The binder covers a face of coenzyme PQQ synthesis protein D (PqqD) from Amycolatopsis that is built mostly of beta strands and their connecting loops. It is a nanobody, numbered here sequentially along its chain. All structures and outcomes are computed, and none has been measured in an experiment.

Target: MKLAKNVVFCETEYGAVLLDEASGLYWTLNPTGALAMGVLLDGKDKGDAVEAVVELYPASRDIVSTDVSNLLDQLHEAGLVEEK

Starting nanobody: EVQLQASGGGFVQPGGSLRLSCAASGSTISDYSVGWFRQAPGKEREFVSAIFAGGGGLSYYADSVKGRFTISRDNSKNTVYLQMNSLRAEDTATYYCAPLYIYGSGSYYRYWGQGTQVTVSS

Modelled complex:
Amino acid sequence: MKLAKNVVFCETEYGAVLLDEASGLYWTLNPTGALAMGVLLDGKDKGDAVEAVVELYPASRDIVSTDVSNLLDQLHEAGLVEEK
Amino acid sequence: EVQLQASGGGFVQPGGSLRLSCAASGSTISDYSVGWFRQAPGKEREFVSAIFAGGGGLSYYADSVKGRFTISRDNSKNTVYLQMNSLRAEDTATYYCAPLYIYGSGSYYRYWGQGTQVTVSS
Repeated sequence: MKLAKNVVFCETEYGAVLLDEASGLYWTLNPTGALAMGVLLDGKDKGDAVEAVVELYPASRDIVSTDVSNLLDQLHEAGLVEEK
Repeated sequence: EVQLQASGGGFVQPGGSLRLSCAASGSTISDYSVGWFRQAPGKEREFVSAIFAGGGGLSYYADSVKGRFTISRDNSKNTVYLQMNSLRAEDTATYYCAPLYIYGSGSYYRYWGQGTQVTVSS
């Protein structure tokens, strides 16, 4: 997975922002979403992103897996990410 | 809807400094994320810098201006500023400010206005 053209990933103290520099539209991520996104942008898979989240945050693996899948679907639908 | 107006452009020598202003009318600018964009003749508009609404006041800079430009917000003046230091000829452009919108907010209105000209030349 990679960012679409003109999209940048801006990490913050509170999570992250995905900004489309061409349109000026952006998506905010909470800390768990930012962690998952960082793993996926590093070229790892969804399972690795889920493991990273459950390692640091007390959450059900099933809930985290669903949340990561929903995040990916929303980012693809918004055109913020691409498949390699 | 919010309308933002850029001002403060001018002529400056290489290495010089200039501060641009982005003022809101009829709205409170602190409610908005604001982006600076620029366009040189014959080129596409390019992103320069952003300041995001909310706690922390996160700022972002394009690589070409990082370390030289500083974006800031002054709520008492209802204005966002772009401080431009160490200016170079390639910074010559018309500069625009515009609101940035969250995906799914439902309102993506953008009015570029006339912008403000920055010319960096000997």

Every substitution is in the nanobody, and each variant is compared with the incumbent, the best design so far.

## Positions 52 and 101

Does F52->A with Y101->V compromise binding? Yes, severely: no reliable complex is predicted. F52 in CDR2 rests against target V17 and Y26, while the backbone of Y101 in CDR3 hydrogen bonds to target G24 and Y26. Valine could keep those bonds, so the lost phenyl ring is a plausible culprit.

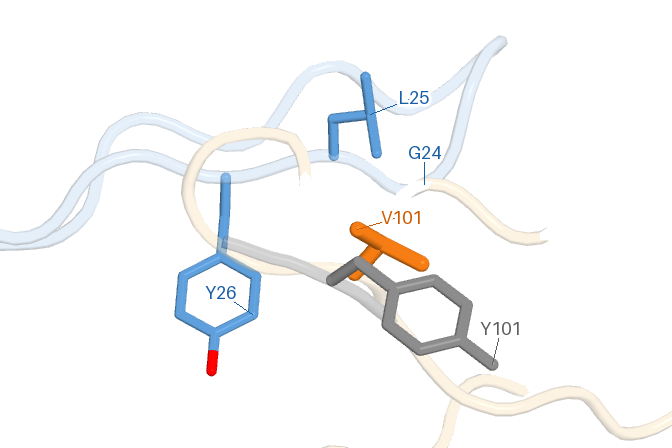
Y101->V overlaid on the earlier pose near target G24, L25 and Y26, with the old side chain gray, the new orange and the target blue. Here and below, any dashes link polar atoms that lie close in one sampled model; the text counts only contacts that most of the models share.

## Positions 100 and 110

Does L100->V with R110->Y gain or lose affinity? It loses a great deal of predicted affinity, and its placement becomes uncertain. In CDR3, L100 lies against target G24 and Y26, and R110 bonds to the backbone of target S23. The shorter valine may not reach as leucine does.

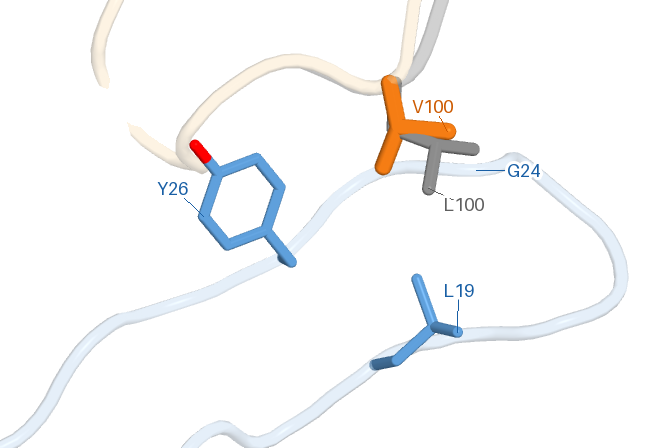
L100->V beside target L19, G24 and Y26.

## Positions 57 and 58

Should you prioritize G57->Y with L58->N? Yes, predicted binding rises, and this becomes the incumbent. In CDR2, Y57 brushes target T12 and E13 where glycine made no lasting contact, and N58 sits against T12 as leucine did. An amide may suit this polar loop, though the contacts explain little.

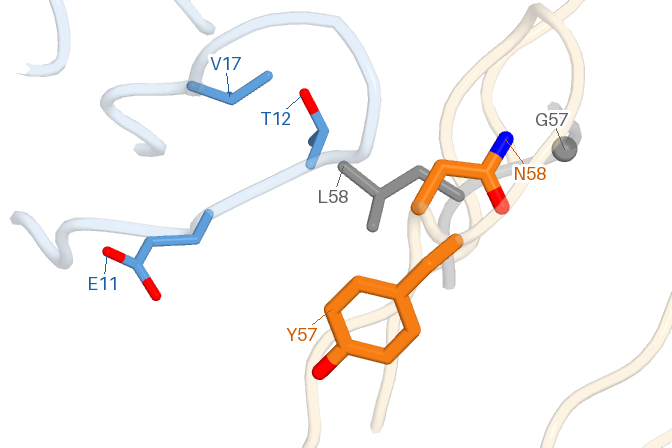
G57->Y and L58->N near target E11, T12 and V17.

## Positions 33 and 102

How do S33->A and I102->Q affect the favourability of binding? It goes up in the prediction, so both carry forward. A33 in CDR1 gives up serine's hydrogen bond to target Y26 but still touches it. Q102 keeps isoleucine's contact with Y26 and adds a hydrogen bond to target T28, which may outweigh that loss. Framework Y60 also reaches target L19.

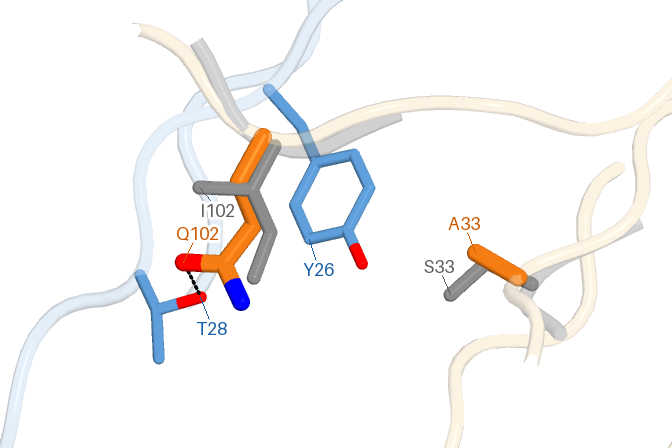
S33->A and I102->Q with target Y26 and T28.

## Positions 55 and 56

Does G55->I with G56->F hurt binding? Yes, the predicted damage is large. F56 lies against target E13 and Y14, but G56's backbone bond to E13 disappears, as do G55's light touch there and the nanobody's Y60 contact with target L19. Two bulky hydrophobic groups probably fit poorly beside a charged glutamate.

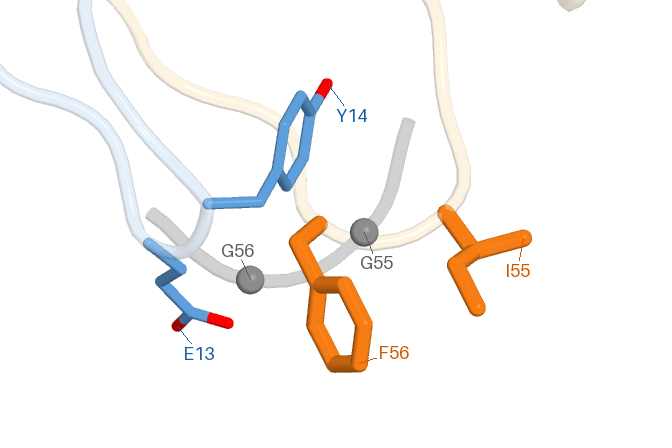
G55->I and G56->F beside target E13 and Y14.

## Positions 57 and 104

Is binding compromised by Y57->G with G104->F? Yes, it is predicted to be far weaker. Position 57 loses its slight contact with target E13, while F104 in CDR3 gains one with target W27. The contacts don't explain so large a drop; altered loop flexibility might.

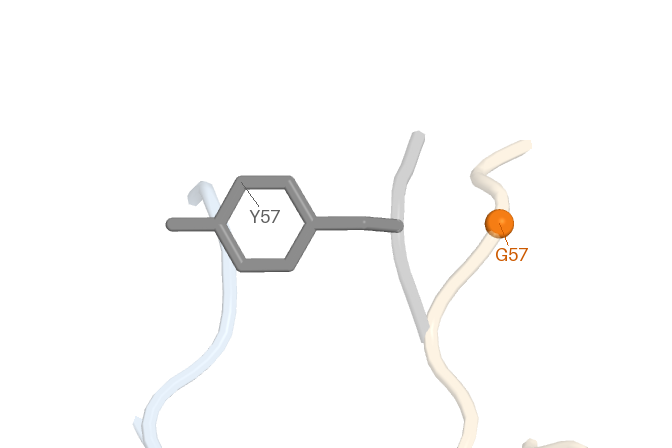
Y57->G, with the old binder overlaid on the new pose and no target residue close enough to draw.

## Positions 53, 55 and 56

Is affinity gained or lost with A53->L, G55->S and G56->T? Predicted affinity is gained, making this the incumbent. L53 grazes target Y14 and Y26, which alanine did not. T56 gives up glycine's backbone bond to target E13, but S55 and the nanobody's N58 now both hydrogen bond to that residue. Small polar donors suit a carboxylate, which may explain the trio's gain.

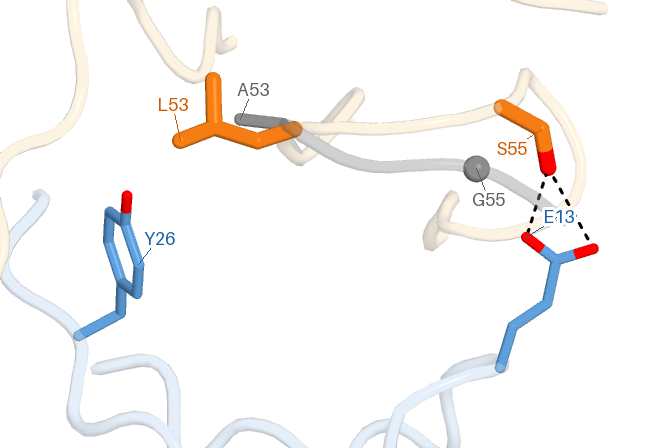
A53->L and G55->S with target E13 and Y26.

## Positions 52 and 58

Does F52->M with N58->Q deserve priority? No, predicted binding falls sharply and no dependable pose emerges. F52 now covers target C10, V17 and L19, and N58 bonds to both the side chain and backbone of target E13. Methionine lacks the flat ring, and glutamine may place its amide too far out.

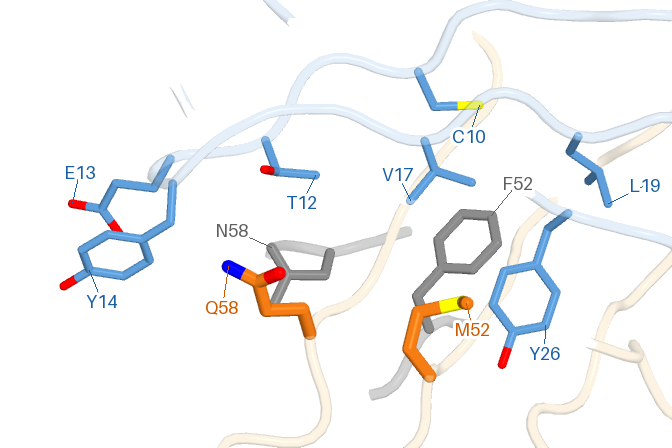
F52->M and N58->Q among target C10, T12, E13, V17 and L19.

## Positions 58 and 100

What do N58->T and L100->Y do to the favourability of binding? It drops steeply in the prediction, leaving the pose unsettled. Threonine may be too short to copy N58's bonds to target E13, and tyrosine too large for L100's place against target G24 and Y26.

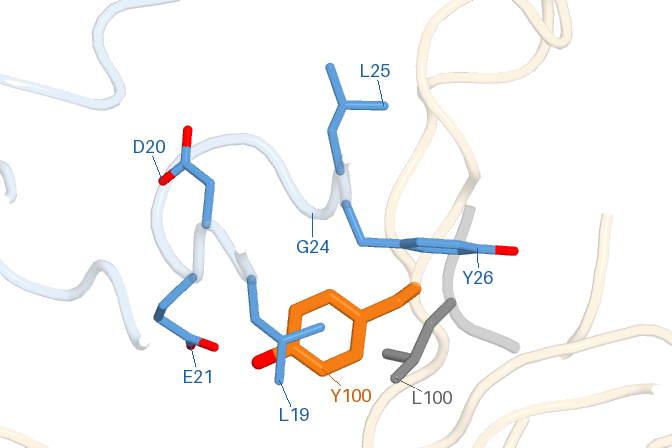
L100->Y near target L19, G24 and Y26.

## Positions 58, 101 and 103

Do N58->K, Y101->R and Y103->F hurt binding? Yes, heavily: the predicted complex is no longer trustworthy. Lysine might seem a natural partner for target E13, but it cannot both donate and accept hydrogen bonds as asparagine does. Y101 and Y103 both bond through their backbones to target Y26, so blame is hard to assign.

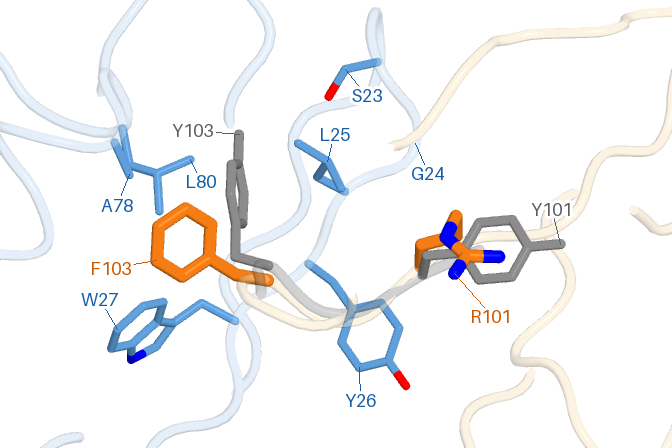
Y101->R and Y103->F along target G24 to W27, near A78 and L80.

## Positions 55, 57 and 110

Do S55->G, Y57->K and R110->Y compromise binding? Yes, predicted binding weakens. K57 still lies against target E13, Y110 keeps the bond to target S23's backbone, and L53 gains a backbone bond to target Y14. The clearest loss is S55's hydrogen bond to E13. Since Y110 allows a pose here, L100->V looks the likelier cause of the earlier collapse.

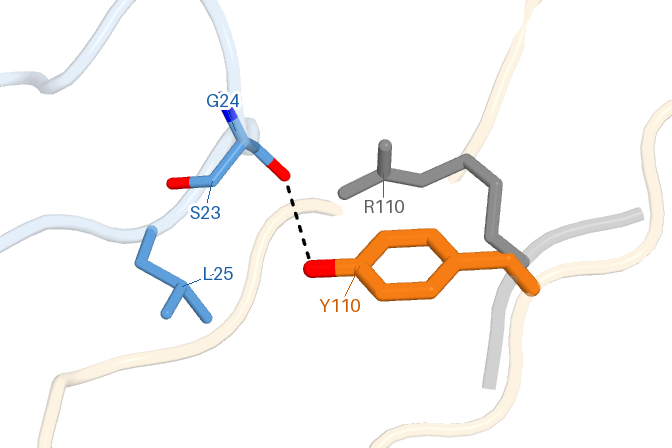
R110->Y beside target S23, G24 and L25.

## Positions 53, 58 and 102

Does affinity rise or fall with L53->S, N58->Y and Q102->L? It is predicted to fall a long way. S53 loses leucine's faint contacts, Y58 trades the bonds to target E13 for packing against target C10 and T12, and L102 cannot bond to target T28. S55 and Y57 also leave E13, and F52 leaves C10, suggesting that CDR2 shifts.

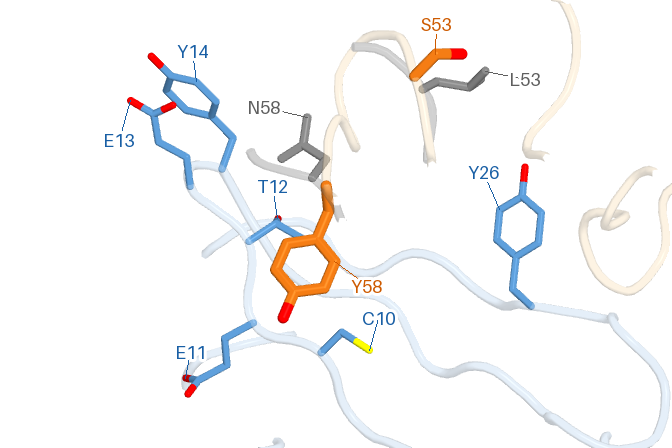
L53->S and N58->Y near target C10 through Y14 and Y26.

## Positions 33, 58 and 103

Should A33->S, N58->L and Y103->F be a priority? No, expected binding is much lower. S33 regains its bond to target Y26, and F103 keeps tyrosine's contacts except target L80. With L58, however, the bonds to target E13 vanish, and S55, Y57 and F52 lose the same contacts as with Y58. N58 seems to organize its neighbours.

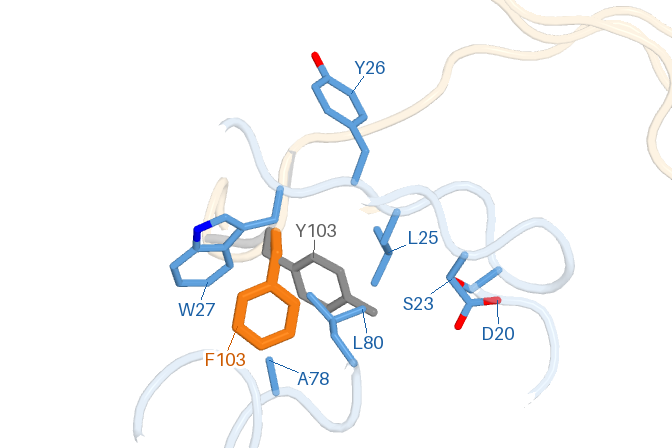
Y103->F among target L25, Y26, W27, A78 and L80.

## Positions 53, 103 and 108

How favourable is binding after L53->V, Y103->F and Y108->D? Less so, by prediction. V53 swaps light contacts for a backbone bond to target Y14, and F103 exchanges target A78 for D20. In CDR3, D108 only skims target L25, which Y108 covered. A short, charged side chain is probably a poor partner for that leucine.

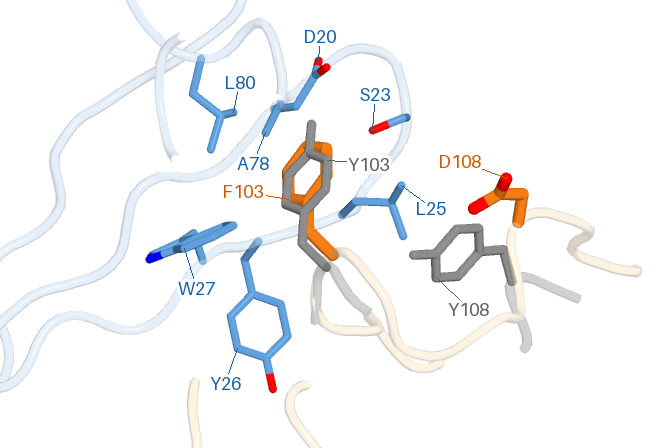
Y103->F and Y108->D near target D20, L25, W27 and L80.

## Positions 100, 102 and 103

Is binding hurt by L100->S, Q102->V and Y103->R? Yes, greatly, with no convincing complex predicted. Serine shrinks the nonpolar contact with target G24 and Y26, and valine cannot bond to target T28. Arginine would bring charge to the hydrophobic patch of target L25, W27, A78 and L80. Any could contribute.

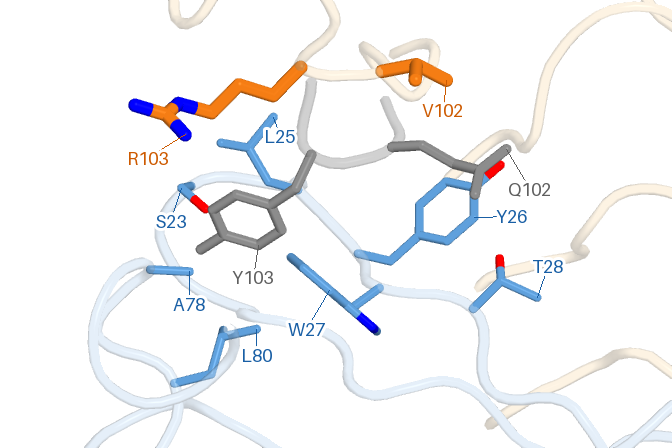
Q102->V and Y103->R overlaid on the earlier pose, near target Y26, W27, T28 and L80.

## Positions 33 and 102 again

Do A33->I and Q102->F compromise binding? Yes, the predicted loss is large and the pose is in doubt. A33 and Q102 both sit against target Y26, so enlarging them together may crowd it. Phenylalanine also cannot bond to target T28.

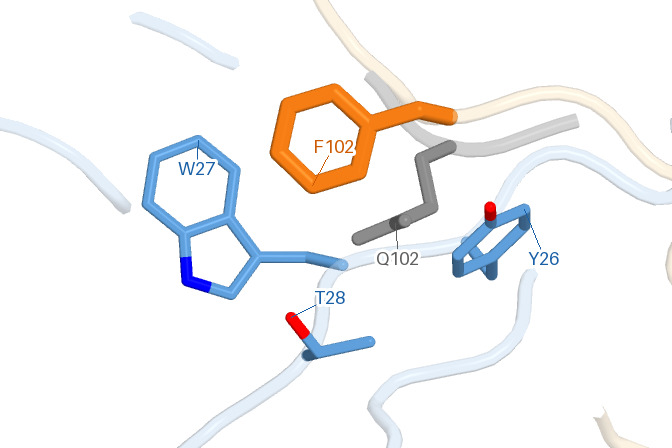
Q102->F beside target Y26, W27 and T28.

## What PqqD wants from a binder

The best design carries S33->A, A53->L, G55->S, G56->T, G57->Y, L58->N and I102->Q. It is predicted to bind far better than the start, with a confidently modelled interface.

Final nanobody: EVQLQASGGGFVQPGGSLRLSCAASGSTISDYAVGWFRQAPGKEREFVSAIFLGSTYNSYYADSVKGRFTISRDNSKNTVYLQMNSLRAEDTATYYCAPLYQYGSGSYYRYWGQGTQVTVSS

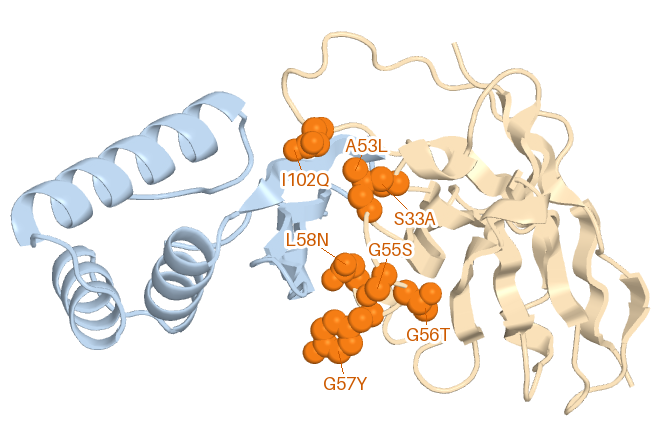
The final complex, with the target pale blue, the binder pale orange and side chains that differ from the start as orange spheres.

Substitutions always came in groups, so single-position preferences are inferences. The predictions favor a CDR3 whose backbone at 101 and 103 pairs with the target strand at G24 and Y26. Around target Y26 they favor a small residue at 33, leucine at 100 and a glutamine at 102 that reaches target T28.

On the hydrophobic surfaces they favor aromatic rings: nanobody F47, F52 and Y60 over target V8, C10, V17 and L19, and Y103 and Y108 over target L25, with Y103 extending to W27, A78 and L80. Nanobody R110 adds a bond to target S23's backbone. At target E13 they favor compact polar donors, S55 and N58, with Y57 alongside.

The predictions argue against replacing N58 or L100, removing the ring at 52, placing bulky hydrophobic residues at 55 and 56, crowding target Y26, or putting charge against the target's L25 patch.